Substitutions in a minibinder directed at a ferritin-like domain-containing protein

The target was a ferritin-like domain-containing protein from Cyanophyceae.

Target sequence: MLENLKIALTEAIEDEYKARATYRLILNKFGAIRPFVNIVESEERHIQALMPLFSKYGIALPEDNWVQRVEVPASVQEACQAGVQAEIKNAQMYQRLLDLTQGYPDVQRVFLNLQSASQNNHLPAFQRGAERRLSSPFPVILGGGTQSDRRGGGHGQGRGCGHKRGR

Starting binder sequence: QPSSLSPEERRRQLKEAYERERRRYEEYLAAVSSSSAAAAADDDDDDDDRLSPASVLRFDLRQLRWLKSILRRQ

Folding the sequences together gives this model.
């Protein structure tokens, strides 16, 4: 029973550590953009919510080494898609961890709150972020003879020298 | 041993991230200072990815503190 609690708390905080490191590096690469700037703050709060449970049950807090282990997607749109997948897996993880923590209602309440944040707040935010960058069809304006994205300024297809079609 | 970067390569990568964040902060602060009208988008258009200037500055300071903390431990 206590061994299952150690496993569950460790898996939970490692997943939150990974998310926080990934989003911090995304924000470093692309700037302070939504939804990442809001969700990284939420991941920080999730980590802070988990930490007292380690102290309460005498479980050593793992060190966060994820900054060296995560990869940053090549574009904001890809980062949003990866966020969707990560939040789906995070909610599935918490469902499994709830099964491991029978008899620890204080731990389960924290897991339920974090699962709810993943399913009801983070996932839709990443889905909107991904769709917002795909749902910018210009009307076909034949003035220039070409429509394909222009620069990706606010429409997700930026075009500095690095601008390529969703490419 | 993990297949991550060597300690020296990791430190170099993180220092570059810190300098990028610092440069971005300084550029944004200069842009906000030279613009007397922070045109806040109307409330009925909230699809903009931009944040308020105060939110951006607070975020950049948190990133700098985080990266500085990592670099000091190494």
């Amino acid at each position: 029973m206590l061994e299952n609690l150690k496993i569950a708390l460790t898996e939970a905080i490692e997943d939150e550590y990974k998310a926080r490191a990934t989003y911090r590096l995304i924000l470093n690469k692309f700037g302070a953009i939504r939804p990442f700037v809001n969700i990284v703050e939420s991941e920080e709060r999730h980590i802070q919510a988990l930490m007292p449970l380690f102290s309460k049950y005498g479980i050593a807090l793992p060190e966060d080494n994820w900054v060296q282990r995560v990869e940053v997607p090549a574009s904001v749109q890809e980062a949003c898609q990866a966020g969707v997948q990560a939040e789906i897996k995070n909610a599935q993880m918490y469902q499994r961890l709830l099964d491991l923590t029978q008899g620890y209602p204080d731990v389960q309440r924290v897991f339920l709150n974090l699962q709810s944040a993943s399913q009801n707040n983070h996932l839709p935010a990443f889905q909107r972020g991904a769709e917002r960058r795909l749902s910018s069809p210009f009307p076909v304006i034949l003035g220039g003879g070409t429509q394909s994205d222009r620069r990706g300024g606010g429409h997700g297809q930026g075009r500095g020298c690095g601008h390529k079609r969703g490419r | 041993q993990p297949s991550s970067l060597s300690p020296e390569e990791r430190r170099r990568q993180l220092k570059e991230a810190y300098e990028r964040e610092r440069r971005r902060y300084e550029e944004y602060l200069a842009a906000v200072s030279s613009s007397s009208a922070a045109a806040a988008a109307d409330d009925d258009d909230d699809d903009d990815d931009r944040l308020s200037p105060a939110s951006v500055l607070r975020f950049d300071l948190r990133q700098l503190r985080w990266l500085k903390s990592i670099l000091r431990r190494q």

All structures and outcomes described here were predicted by a model, and none was measured experimentally.

1. The first mutant, R20N+R24N, replaced two arginines in binder helix 1 with shorter, neutral asparagines. No contacts could be assigned to the arginines, because the starting design had no reliable placement on the target. The mutant underperformed in silico, so the starting design remained the parent, the best design so far. The mutant's placement was also uncertain, leaving no contacts to explain the decline.

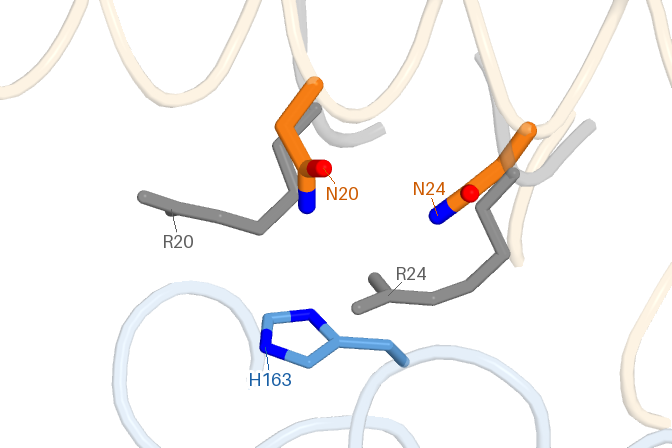
Binder substitutions R20N+R24N with target H163, showing old side chains in gray, new ones in orange and target residues in blue. Throughout, dashed lines are the polar contacts of just the one model drawn; the description keeps to bonds found in a majority of the models.

2. D48G+F59A+W66F+Q74L changed two binder loop positions and reduced the size of two aromatic side chains in helix 2, all without established partners in the parent. The predicted effect was negative. No dependable binding mode emerged. The loss of aromatic surface available for burial may have contributed, but it could not be separated from the loop changes.

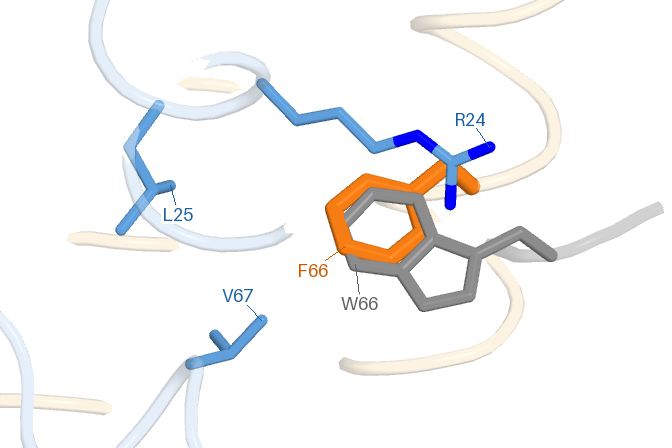
Binder substitution W66F with target R24, L25 and V67.

3. D47E+F59D lengthened an acidic side chain in a binder loop and put a carboxylate in place of a helix 2 phenyl ring. What the original residues touched was unknown. This mutant was inferior to the parent by the score and could not be placed with confidence. Aspartate is costly to bury, which offered a possible reason if position 59 faced a nonpolar surface.

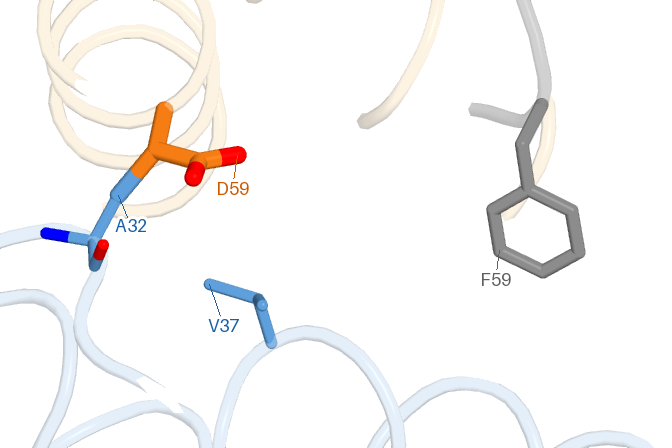
The F59D substitution in the binder, shown with target A32 and V37.

4. In D49I+R62Y, a binder loop aspartate became isoleucine and a helix 2 arginine became tyrosine, again at positions with undefined contacts. The mutant was predicted to bind worse than the parent. Its position on the target stayed unresolved, so trading these charges for more hydrophobic side chains had not been enough to define an interface.

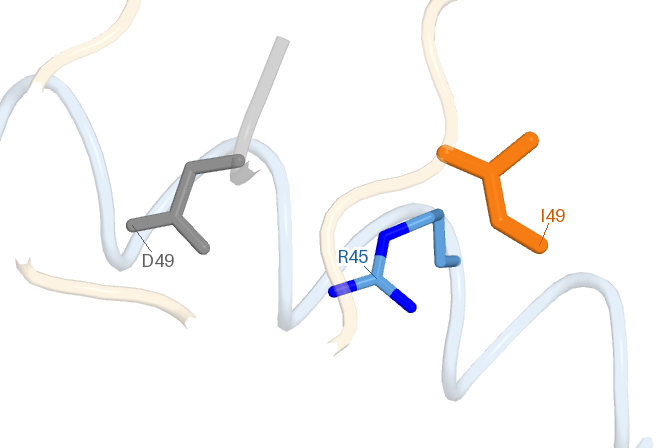
Binder substitution D49I with target R45.

5. L14V+F59Y shortened a leucine in binder helix 1 and added a hydroxyl to F59 in helix 2. Neither original residue had an assignable partner. The pair was predicted to be damaging, and the starting design was kept. No trustworthy complex was available to show why, although the low helix propensity of valine may have played a part.

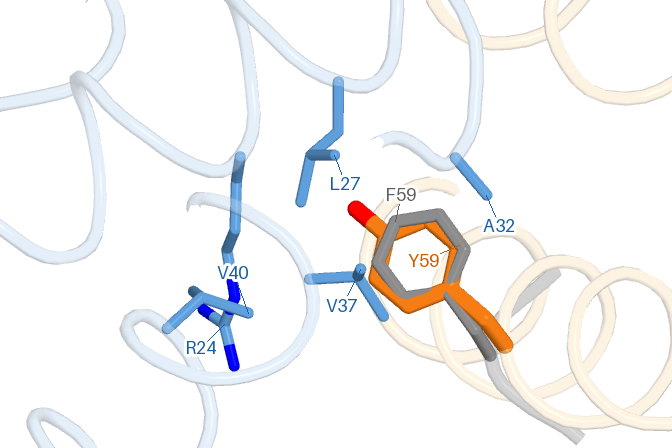
Binder substitution F59Y with target R24, L27, A32, V37 and V40.

6. P2L+D48Q+L51V+L67F combined three binder loop substitutions with a leucine-to-phenylalanine change in helix 2, in a parent whose contacts were undetermined. The mutant outperformed it in silico and became the new parent. Binder F67 lay against L25 and N28 on a target helix, and binder L2 rested on target R69, whereas binder Q48 and V51 made no persistent contact. The phenyl ring and the N-terminal leucine plausibly supplied nonpolar anchors, though no substitution was tested alone.

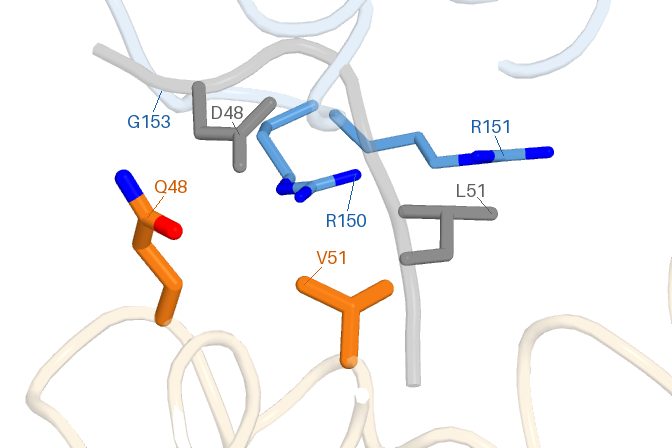
Binder substitutions D48Q+L51V with target R150, R151 and G153.

7. The next mutant carried R10E+L14I+Q48M+R62K. In the parent, binder R10 packed against target Q68 and hydrogen-bonded to its backbone, while binder L14, also in helix 1, contacted target V67. Binder Q48 had no stable partner, and R62 only grazed target R24 and E44. The predicted effect was strongly negative, and the binder lost its defined placement. Glutamate cannot donate hydrogen bonds as arginine does, and isoleucine may have fitted less well against target V67, so either change could have contributed.

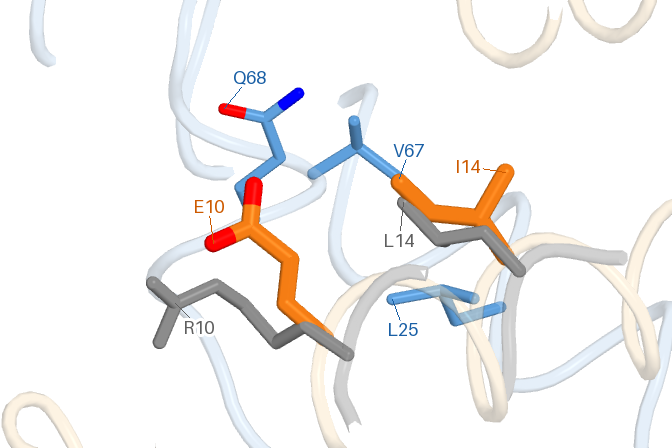
Binder substitutions R10E+L14I with target L25, V67 and Q68.

8. L2N+Q63T altered binder L2, which rested on target R69, and binder Q63 in helix 2, which lay against target R24 and hydrogen-bonded to both its backbone and its side chain. The mutant was far inferior to the parent by the score. No reliable contacts remained to inspect. Threonine was probably too short to reproduce the glutamine's hydrogen bonds, and asparagine may have been too polar to replace the leucine.

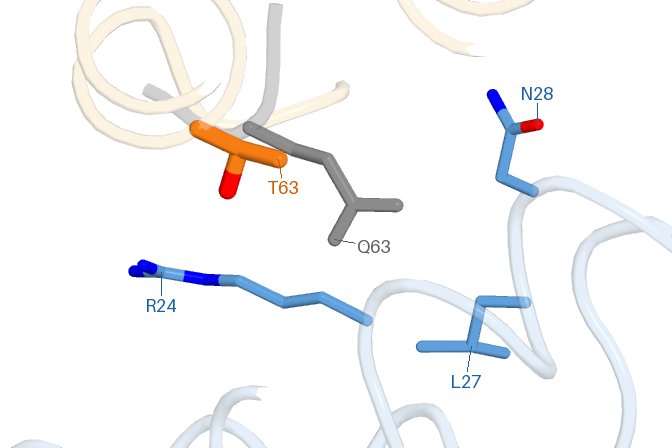
The Q63T substitution in the binder, shown with target R24, L27 and N28.

9. R20F+D60P changed a residue in each binder helix. Binder R20 had packed against target N28 and hydrogen-bonded to it, whereas binder D60 had no lasting contact with the target. Binding was predicted to be much worse, and the mutant had no credible docked position. Phenylalanine could not supply the arginine's hydrogen bond, and proline probably distorted helix 2, which could matter even at a position outside the interface.

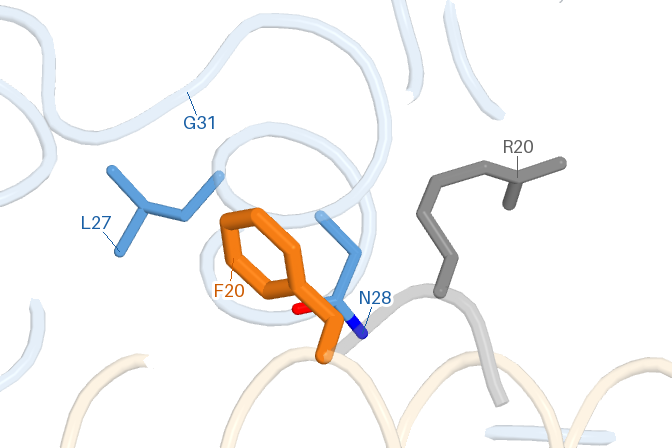
Binder substitution R20F with target L27, N28 and G31.

10. F59H+F67Y gave binder helix 2 more polar rings where F59 had contacted target V40 and F67 had covered target L25 and N28. The mutant underperformed the parent by a wide margin in silico, and its binding mode was indeterminate. Since both positions stayed aromatic, the result suggested that at least one needed the hydrophobicity or exact shape of phenylalanine.

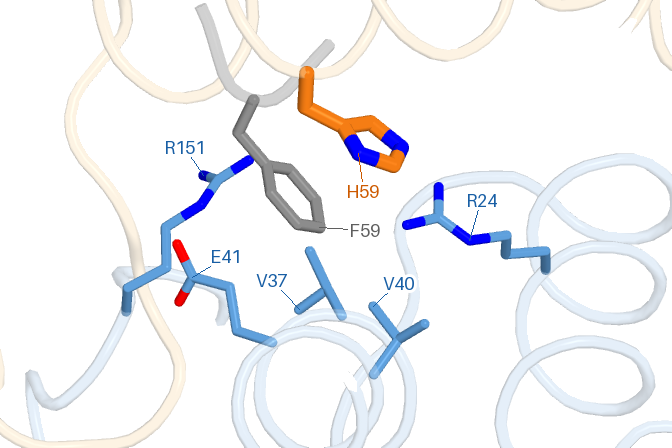
Binder substitution F59H with target R24, V37, V40, E41 and R151.

11. S3N+A17T+E21Q+R62Y included two binder helix 1 residues that hydrogen-bonded to target N28, A17 through its backbone and E21 through its side chain. Binder S3 only brushed target Q68 to E71, as binder R62 did target R24 and E44. The combination was predicted to be severely damaging and left the placement uncertain. A β-branched threonine and the loss of the glutamate's charge may have disturbed the bonding around target N28, though the other substitutions could not be excluded as causes.

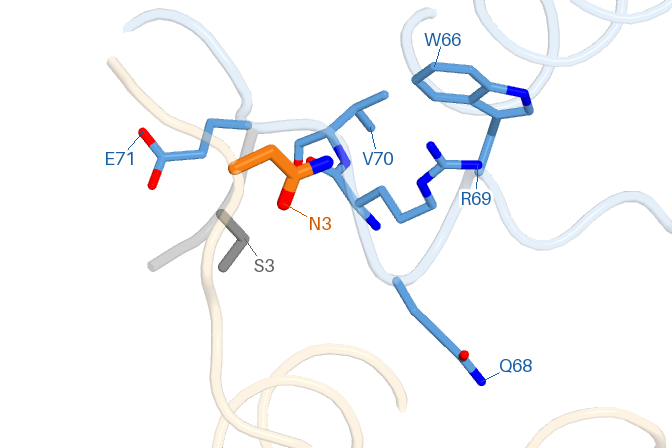
Binder substitution S3N with target W66, Q68, R69, V70 and E71.

12. E21D+I70L shortened the binder glutamate that hydrogen-bonded to target N28 and moved the branch point of the helix 2 isoleucine that touched target V67. By the score, the mutant was greatly inferior to the parent, and it could not be reliably positioned. Charge and hydrophobicity were preserved, so side-chain reach or shape probably mattered at one or both sites.

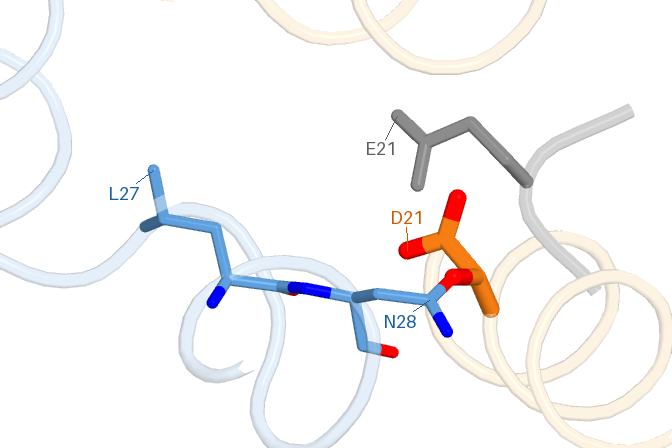
The E21D substitution in the binder, shown with target L27 and N28.

13. Q1S+D49Y changed two binder loop residues. Q1 had made only glancing contact with target R69 and E71, and D49 had no consistent partner. The predicted effect was strongly positive, and this mutant became the parent. The binder shifted on the target, and its S1 hydrogen-bonded to the backbone of target Q68, while binder Y49 had no regular contact at this stage. The short serine may have helped secure the N terminus, but these contacts did not fully explain so large a gain.

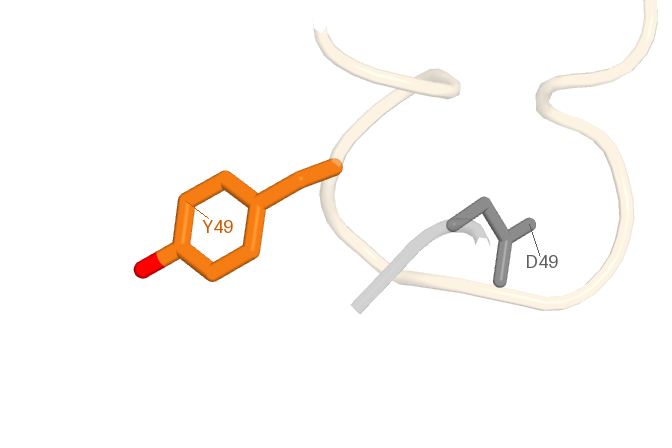
Binder substitution D49Y, with no target residue near enough to be drawn.

14. L2D+E21F introduced a charge at binder L2, which now lay against target Q68, and a phenyl ring at binder E21, which still hydrogen-bonded to target N28. The mutant was predicted to bind far worse than its parent, and no well-defined complex was obtained. Lost nonpolar packing and a lost hydrogen bond were both plausible causes, consistent with the earlier mutants at these positions.

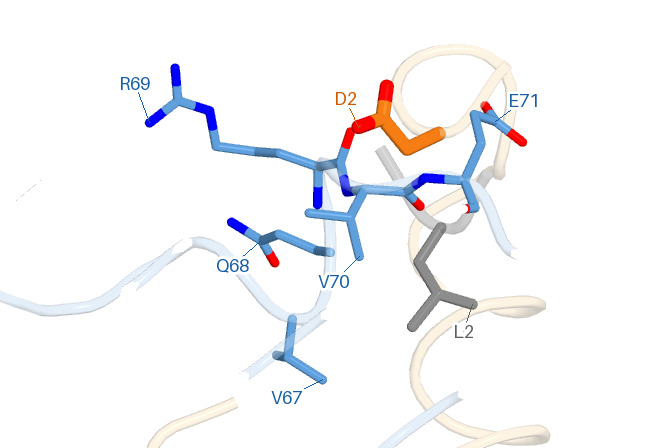
Binder substitution L2D with target V67, Q68, R69, V70 and E71.

15. F67A+I70M altered neighboring turns of binder helix 2, where F67 packed against target R24, L25 and N28, and I70 against target V67. The pair was predicted to be highly damaging, and the parent was retained. The mutant's contacts could not be assigned. Alanine probably left a gap where the ring had been, and flexible methionine may have been a poor substitute for the more rigid isoleucine.

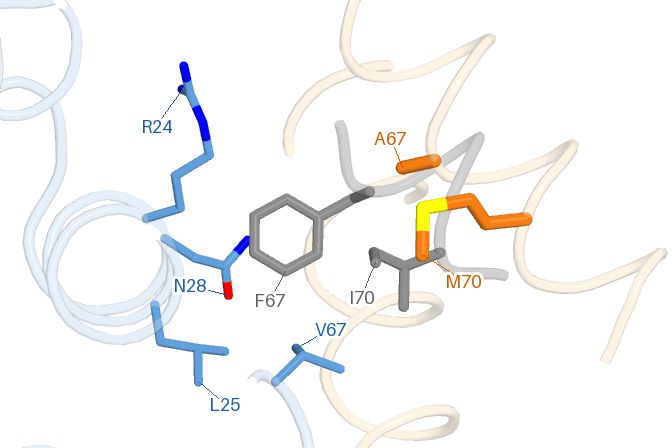
Binder substitutions F67A+I70M with target R24, L25, N28 and V67.

16. A17M+R62A enlarged binder A17, whose backbone hydrogen-bonded to target N28, and truncated binder R62, which in this parent formed a salt bridge with target E41. The mutant was superior by the score, and both substitutions were kept. Binder M17 preserved the backbone bond and added packing against target L25 and N28, while A62 only skimmed target R24. The binder shifted again, bringing its L2 onto target V67. Unlike the threonine tried earlier, methionine is long, unbranched and suited to helices, and its added packing may have outweighed the lost salt bridge, although the two substitutions were not separated.

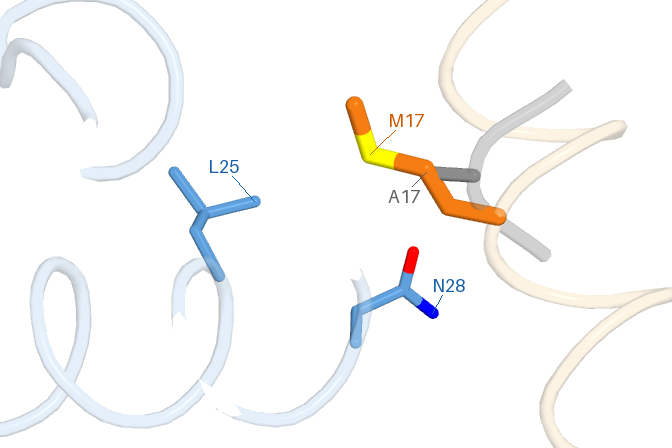
Binder substitution A17M with target L25 and N28.

The best design overall was mutant 16, which carried Q1S+P2L+A17M+D48Q+D49Y+L51V+R62A+L67F. It was predicted to bind far better than the starting design, through a confidently modelled interface.

Final binder sequence: SLSSLSPEERRRQLKEMYERERRRYEEYLAAVSSSSAAAAADDDDDDQYRVSPASVLRFDLAQLRWFKSILRRQ

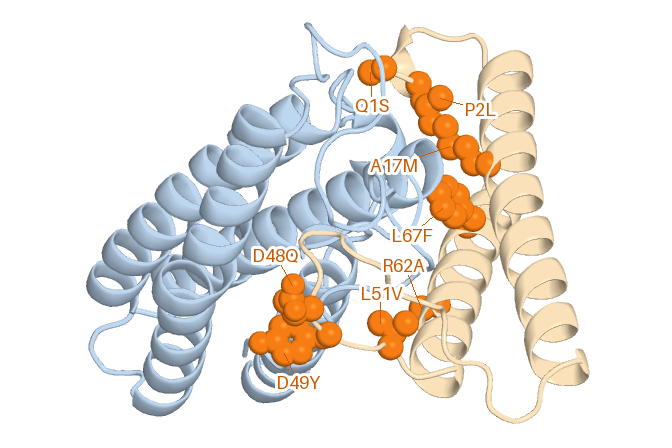
The whole final complex, with the target in pale blue, the binder in pale orange and side chains that differ from the start as orange spheres.

The predictions favored a binder that surrounded target R24 to N28 with nonpolar packing and hydrogen bonds. Binder M17 and F67 provided large hydrophobic side chains over target L25 and N28. Long polar side chains supplied hydrogen bonds: binder R20 and E21 to target N28, binder R24 to the backbone of target L27 and N28, and binder Q63 to target R24. Aromatic residues extended this core, with binder F59 on target L27, A32 and V37, and binder W66 on target R20, A21, R24 and V67.

Around target V67 and Q68, the favored arrangement placed the aliphatic binder residues L2 and I70 on the valine, binder R10 against the glutamine, and the backbone of binder S3 in a hydrogen bond with the glutamine's backbone. At the margins, binder R73 bonded to the backbone of target D64, binder D47 formed a salt bridge with target R132, and binder Y49 had come to rest on target R34 and H163. A salt bridge from binder position 62 was dispensable.

Because every mutant combined substitutions, preferences at single positions remained inferences. Within that limit, the predictions favored avoiding polar replacements at binder positions 2, 59 and 67, smaller side chains at 59, 66 and 67, and proline within helix 2. They also favored preserving the length and chemistry of binder R10, R20, E21 and Q63, and the shape of L14 and I70.